Target, a putative auto-transporter adhesin head GIN domain-containing protein: MKKIGLVLTLICTLFINAQDSIEKQVGEFSTVKVFDLIHLKMMASDENKVVISGKNRNDVEVVNNNGKLKIRMNLRESYDGDDTVVILYFTTVDEIDANEGAKVTVKETIKQYEIDLRVQEGAEITADLESTYANFRAVTGGIINSTGSSKNQDISIYTGGVFNGKDFITEKTDVSINAAGEAYIHATESANARIKAGGNVYIYGKPKQVEESTILGGKIKRM

Starting minibinder: MTEEELRAFQQPFIEGKREAQRRLLELFEESGITDDDLLSDLFDEITDYFTDLEIRATRLLFR

The two are predicted to dock like this:
């Protein structure tokens, strides 16, 4: 009796461990939005699916509404996404939008004509890119970390946003900082840097042409 | 701008967003509305609205 009960308990424990992830095909999308302190890992793939693991896997909601894939914690529960990891396998993506302290890591290079990265409210995106146009927006202390290259780069920083792109090599970069923030850019041909109401721009790559403007404080440094 | 001044500027937008979303959730629960896709879409709209409001406020202050 006791030995049989112990074996049954062990078998149940093994079954629970073997089913500790959720896998879901998510369909075609062009935008992914992530919220709630969730750590999103993005992996290039032949298919569009999510893998959700860990204790809170049943509290993560993934909804694709007309090509906008939203990843957030269940809105009717009081749990946030802290310590929650979601793996997104994707074929292509036009925009990654991270909110509410969410952290996105894209390991494989995104090779596309154009890509948009947006961060709000302390969220963070880390990505390796190869593009013709790369557009970045960081608001409310959001952070973007980029490596790779693009011909053209447009950066908009508001209210303490940060762009870390020393190893993101561009030909032409346009960057604006509005009400604090920092941008580390790398440009080989031209850089246009504009700061309003504080902030710092650090320009790598010794571009052939640099236009600078500061209003109400700020620093633009050629590195 | 000091870090304290920056936080003071950001705080109304963060708090306004969160309060609007909290009250919307309360309305859904009190009314028995269970359409979670609609709730999620409305949360997203509120997030975008307050982000845009913060951006616009920045532009108006430093135009």
């Amino acid at each position: 009796m006791k030995k049989i009960g112990l074996v049954l308990t062990l078998i149940c424990t093994l079954f629970i461990n073997a089913q500790d992830s959720i896998e879901k095909q998510v369909g075609e999308f062009s935008t992914v939005k992530v919220f709630d302190l969730i750590h999103l890992k993005m992996m290039a793939s032949d298919e569009n699916k999510v893998v959700i693991s860990g204790k809170n896997r049943n509290d993560v909601e993934v909804v694709n509404n007309n090509g906008k894939l939203k990843i957030r914690m269940n809105l009717r529960e009081s749990y946030d996404g802290d310590d929650t990891v979601v793996i997104l396998y994707f074929t292509t993506v036009d925009e990654i939008d991270a909110n509410e302290g969410a952290k996105v890591t894209v390991k494989e290079t995104i090779k596309q004509y154009e890509i948009d990265l947006r961060v709000q409210e302390g969220a963070e995106i880390t990505a390796d890119l190869e593009s013709t146009y790369a557009n970045f927006r960081a608001v409310t202390g959001g952070i973007i970390n980029s490596t790779g290259s693009s011909k053209n780069q447009d950066i908009s920083i508001y209210t303490g946003g940060v762009f870390n792109g020393k190893d993101f090599i561009t030909e032409k970069t346009d960057v604006s900082i509005n009400a604090a923030g920092e941008a580390y850019i790398h440009a080989t041909e031209s850089a246009n840097a504009r700061i309003k109401a504080g902030g710092n721009v650090y320009i790598y790559g010794k571009p052939k042409q640099v236009e600078e403007s500061t209003i109400l404080g700020g620093k633009i440094k050629r590195m | 701008m000091t870090e304290e001044e920056l936080r003071a500027f950001q705080q109304p937008f963060i708090e306004g967003k969160r309060e609007a979303q909290r009250r919307l959730l309360e309305l859904f629960e009190e009314s028995g509305i269970t359409d979670d896709d609609l709730l999620s879409d409305l949360f997203d709209e509120i997030t975008d609205y307050f982000t845009d409001l913060e951006i616009r406020a920045t532009r108006l202050l430093f135009r």

All structures and effects were computed by comparing predicted interfaces, and none was measured.

## Step 1: I14W+D35Q+T51W

Binder I14 lay against target E121 and T140, binder T51 against target Q120 and V139, and binder D35 had no lasting contact. The swaps were expected to reduce affinity sharply. The variant could not be placed reliably; possibly a tryptophan was too bulky.

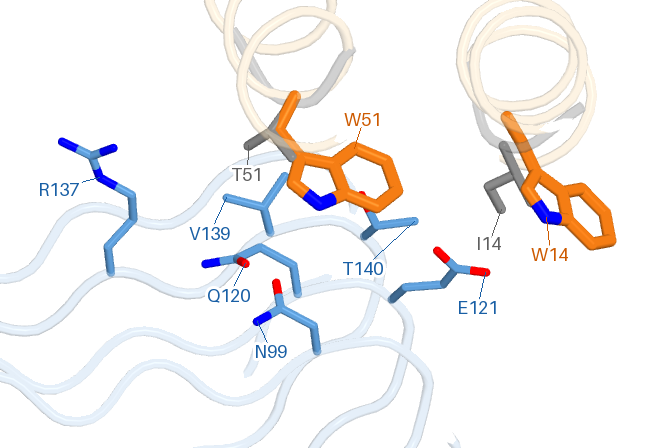
Binder T51W and I14W (old side chains gray, new orange) with target residues (blue) including Q120, E121, V139 and T140. Throughout, dashed lines are the polar contacts of just the one model drawn; the text follows the consensus of the predictions, so the two can differ.

## Step 2: D36E

In helix 2, binder D36 formed a salt bridge with target R76, near the like-charged target E61. Lengthening it left expected affinity about unchanged. Glutamate kept the bridge, suggesting that either acid could serve.

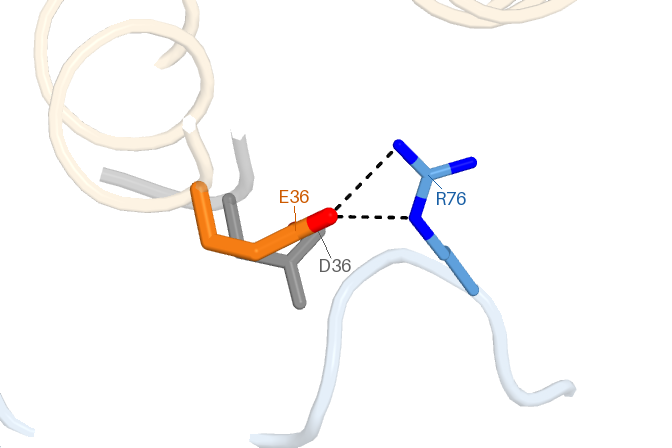
Binder D36E with target R76.

## Step 3: K17Q+D44E+D48T

All three binder residues made salt bridges: K17 to target E100 and E121, D44 to target K33 and K68, and D48 to target K33. This combination was expected to reduce affinity. Binder E44 bridged target K33 and K70, but binder Q17 only hydrogen-bonded to target E121, and binder T48 disengaged. Lost charge pairing may have been responsible.

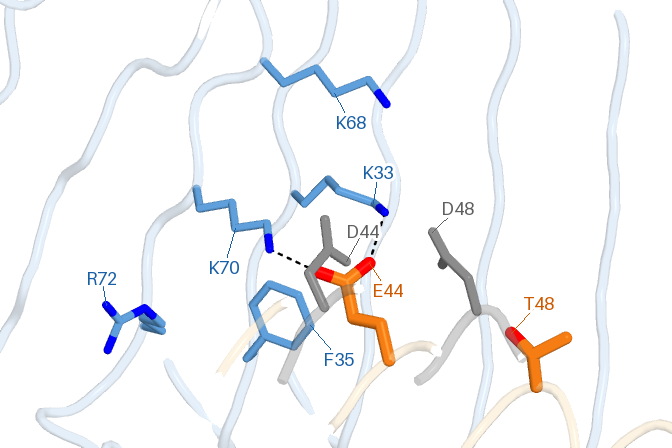
Binder D44E and D48T with target K33, F35, K68 and K70.

## Step 4: E54H

Binder E54, in helix 2, touched and hydrogen-bonded to target T140 and T159. Little change in affinity was predicted. Histidine preserved these bonds and reached target V139, so a negative charge appeared dispensable here.

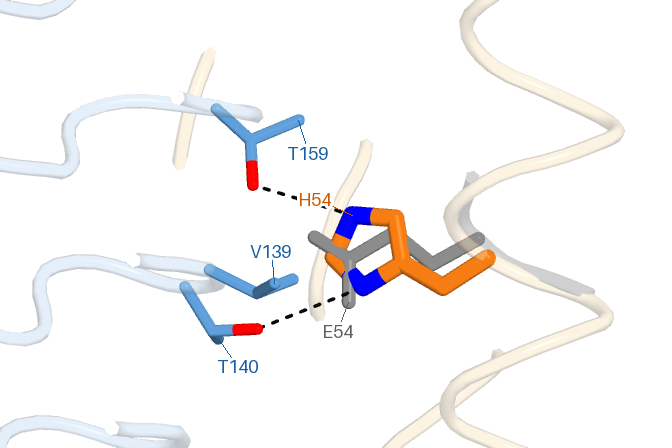
Binder E54H with target V139, T140 and T159.

## Step 5: D44F

Binder D44 sat among target K33, K68 and K70. Phenylalanine was expected to reduce affinity greatly. The ring rested against target K33, F35 and K70, but this packing apparently could not replace the salt bridges to the lysine cluster.

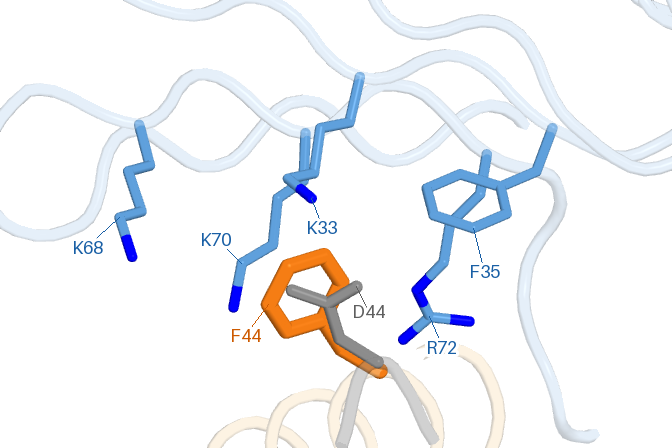
Binder D44F with target K33, F35, K68 and K70.

## Step 6: L25K+L27A+R59K

Binder L25 grazed target L75 and R76, binder L27 had no stable partner, and binder R59 hydrogen-bonded to target Y158. Reduced affinity was predicted. Binder K25 bonded to the backbone of target L75, while binder K59 lost touch with the target, one possible cause of the decline.

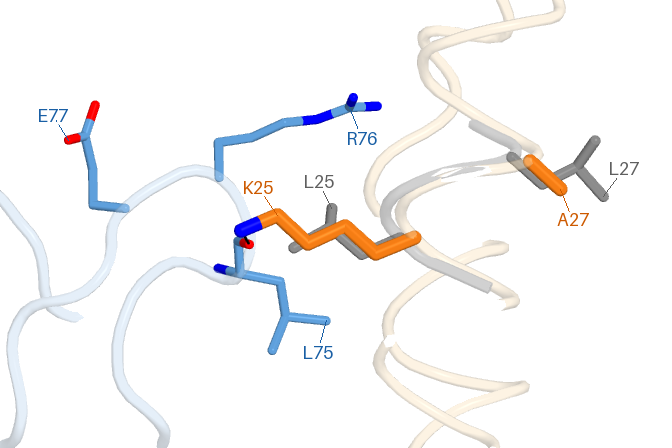
Binder L25K and L27A with target L75, R76 and E77.

## Step 7: R18L+D36E+E54K

Binder R18 and D36 paired with target E121 and R76, respectively, and binder E54 bonded to target T140 and T159. Together the swaps were expected to reduce affinity markedly. Binder E36 kept its bridge, L18 disengaged, and K54 held only target T140. The losses at either 18 or 54 could have accounted for this.

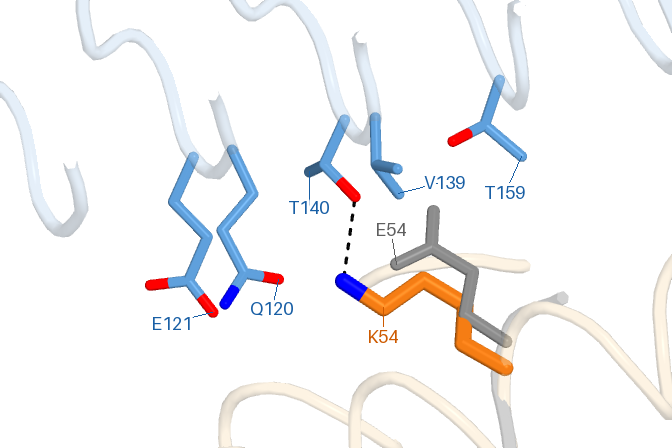
Binder E54K with target E121, V139, T140 and T159.

## Step 8: E54D

This swap shortened the binder acid facing target T140 and T159 by one carbon. A large reduction in affinity was predicted. Aspartate still hydrogen-bonded to both threonines and touched target V139, although it no longer packed against T140. The contacts did not readily explain so large an effect.

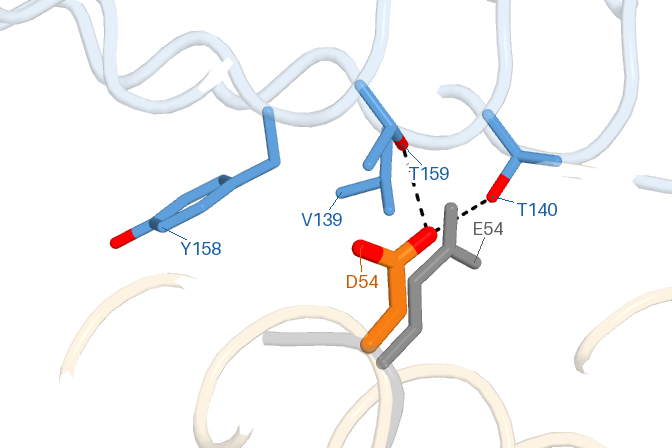
Binder E54D with target V139, T140, Y158 and T159.

## Step 9: D36T+D41G+T47V

Binder D36 paired with target R76, binder D41 engaged target N65 and K70, and binder T47 skimmed target F35, N99 and E100. The swaps were expected to reduce affinity. Binder V47 settled against target F35, but positions 36 and 41 lost their polar bonds. Glycine might also have destabilized helix 2.

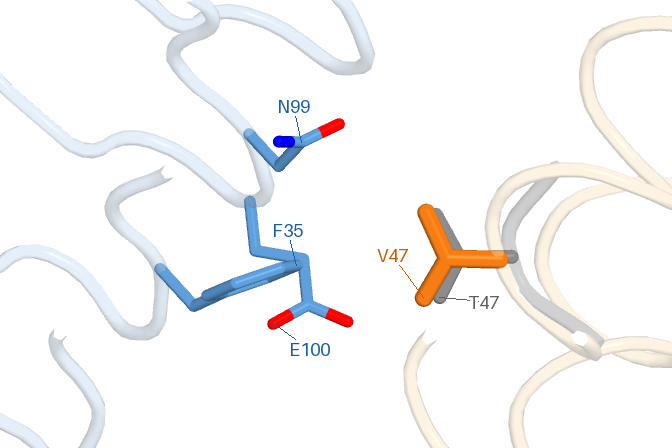
Binder T47V with target F35, N99 and E100.

## Step 10: L25F+D37S+S40N

Binder L25 brushed target L75 and R76, binder D37 brushed target V63, and binder S40 hydrogen-bonded to target K70. Expected affinity hardly moved, so the starting sequence remained the best design so far. Binder F25 leaned on target R76 and binder N40 bonded to target E61 and K70, with no evident net benefit.

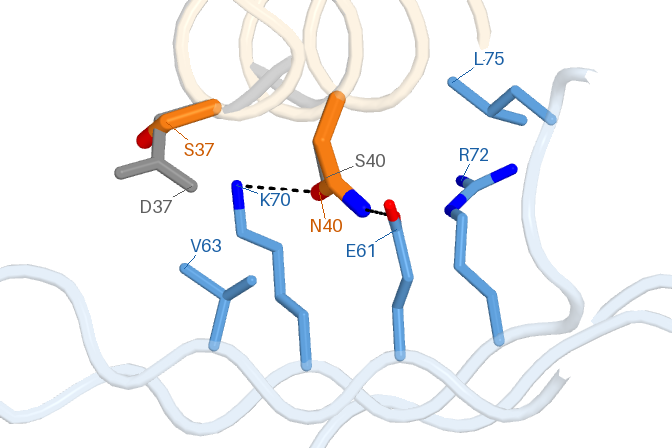
Binder S40N and D37S with target E61, V63 and K70.

## Step 11: D41N+T58A+R59K

Along helix 2, binder D41 engaged target N65 and K70, binder T58 touched target A179, and binder R59 bonded to target Y158. This set was expected to enhance affinity and was carried forward. Binder N41 hydrogen-bonded to both former partners, and A58 fitted against target Y158 and N178. Binder K59 lay along target Y158, its backbone bonding to target K196. The smaller alanine may have let the helix end sit closer, although no swap was isolated and R59K had also appeared in the unfavorable step 6.

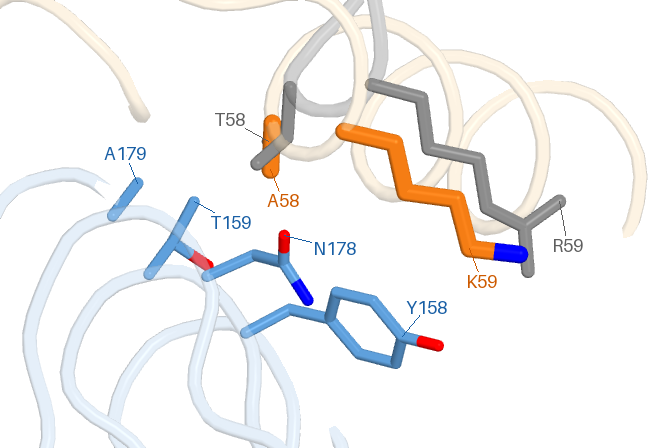
Binder T58A and R59K with target Y158, T159, N178 and A179.

## Step 12: D44W

Binder D44 still faced the target's lysine cluster. Relative to the best design so far, tryptophan was expected to reduce affinity. It contacted target K33, K68 and K70 without pairing with their charges, which suggested, as in step 5, a need for an acid.

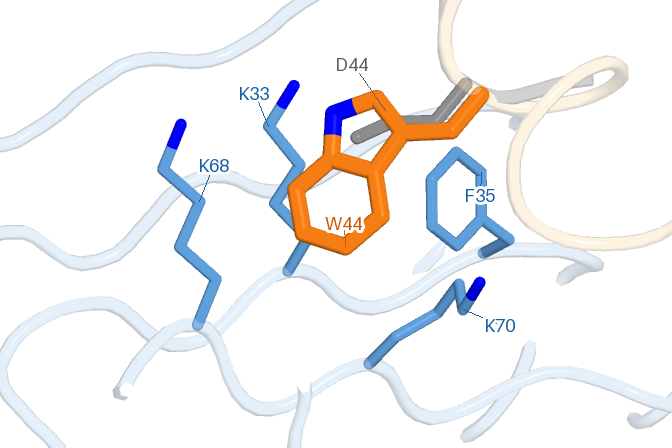
Binder D44W with target K33, F35, K68 and K70.

## Step 13: E29D+D36S+L61V

Binder E29 grazed target R76, which binder D36 bridged, and binder L61, in the terminal loop, touched target A179 and A197. No appreciable change in affinity was expected. Binder D29 took over the bridge that S36 could not form, perhaps compensating, while V61 retained target A197.

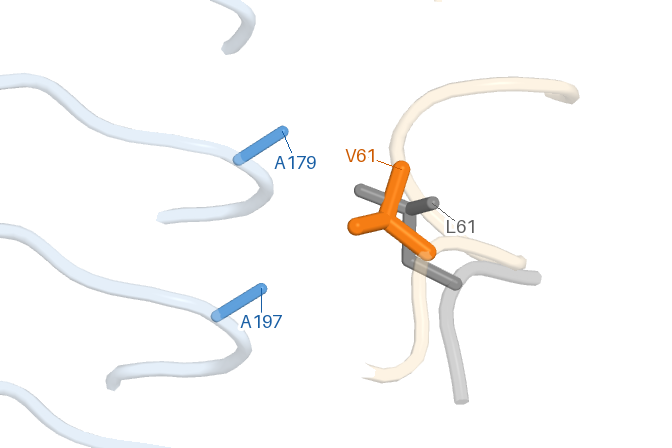
Binder L61V with target A179 and A197.

## Step 14: L6R+D36E+K59P

Binder L6 covered target T159, G160 and A180, binder D36 bridged target R76, and binder K59 engaged target Y158 and K196. The prediction was for reduced affinity. Binder R6 kept only target G160, binder E36 retained its bridge, and binder P59 met target N178, A179 and K196. Lost leucine packing or helix distortion by proline may have contributed.

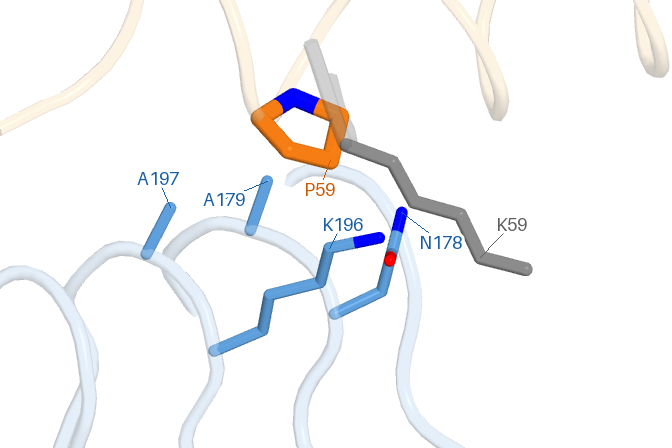
Binder K59P with target N178, A179 and K196, the old binder superposed on the new pose.

## Step 15: L39Y+S40D+T51W

Binder L39, S40 and T51 contacted target L75, K70 and V139, respectively. The swaps were expected to reduce affinity severely. No dependable binding pose emerged, as in step 1. The shared T51W was therefore a plausible cause, though it was never tried alone.

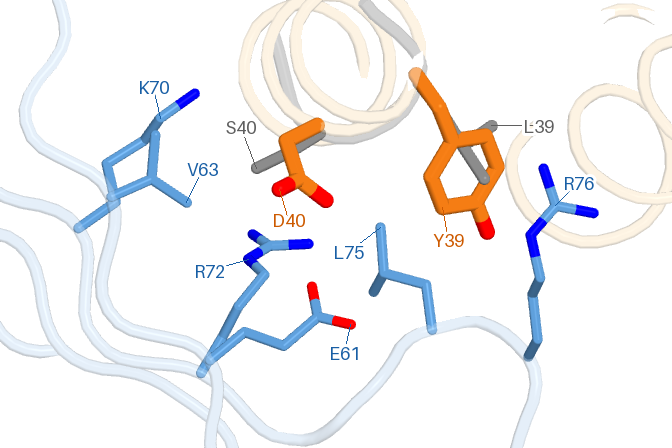
Binder S40D and L39Y with target E61, K70, R72 and L75, the variant superposed on the earlier design's pose.

## Step 16: Q21E+F43L+R63Q

Binder Q21 lightly touched target E100, binder F43 rested on target L75, and binder R63 lay near the like-charged target K196. Enhanced affinity was predicted, making this the best design so far. Binder L43 contacted target R72 and L75, and binder S40 shifted from target K70 to V63. Binder Q63 shed the repulsive charge, whereas E21 introduced one beside target E100. Repacking or relief near target K196 may have outweighed that cost.

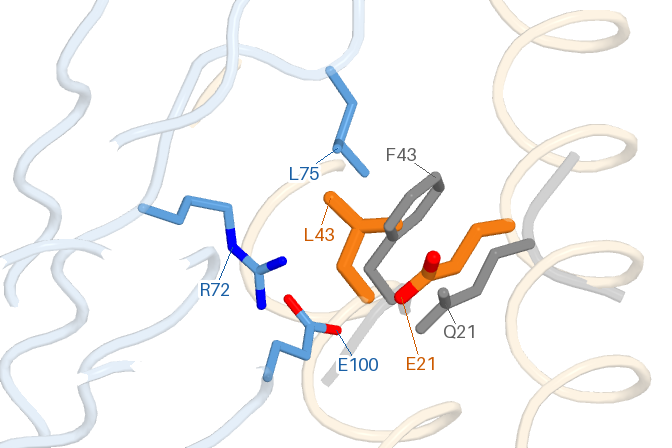
Binder F43L and Q21E with target R72, L75 and E100.

## Step 17: S40V

Binder S40 now touched target V63 without its earlier hydrogen bond. Valine was expected to enhance affinity and was kept. It nestled among target E61, V63, K70 and R72, probably filling space between V63 and the nonpolar stems of the charged side chains. Binder D44 also gained contact with target F35 and a salt bridge to target K70.

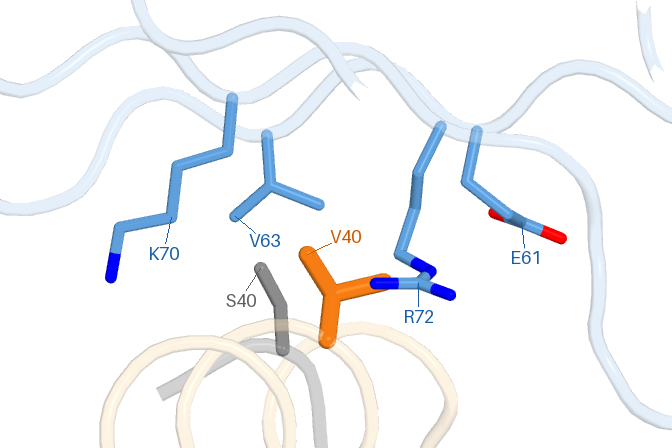
Binder S40V with target E61, V63, K70 and R72.

## Final design and target preferences

The overall best design carried Q21E+S40V+D41N+F43L+T58A+R59K+R63Q. Its interface was confidently predicted, and the swaps were expected to enhance affinity greatly over the start.

Final sequence: MTEEELRAFQQPFIEGKREAERRLLELFEESGITDDDLLVNLLDEITDYFTDLEIRAAKLLFQ

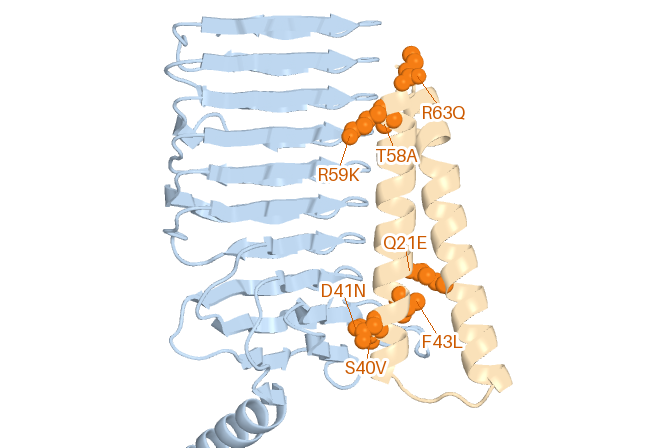
The final complex, with the target pale blue, the binder pale orange and side chains differing from the start as orange spheres.

In binder helix 1, the predictions favored retaining nonpolar L6, F9 and I14 and hydrogen-bonding Q10 against the target loops around T140 and T159, with basic K17 and R18 facing the acidic patch of target E100 and E121. This rested on contacts and combined swaps only.

In binder helix 2, single swaps gave the clearest preferences: a compact nonpolar residue at 40, an acid at 44 facing the target lysines, and glutamate or histidine at 54 to hydrogen-bond with target T140 and T159. Binder I55 supplied nonpolar packing against target R137, V139 and Y158, and binder D48 paired with target K33. Binder N41, L43, A58, K59 and a neutral residue at 63 were favored only within combinations. Position 36 tolerated change when some binder acid still reached target R76.

The predictions disfavored aromatic rings at binder position 44 and aspartate at 54. Less certainly, they argued against tryptophan at 51, lysine at 54, glycine or proline within helix 2, and removal of the positive charges at 17 and 18.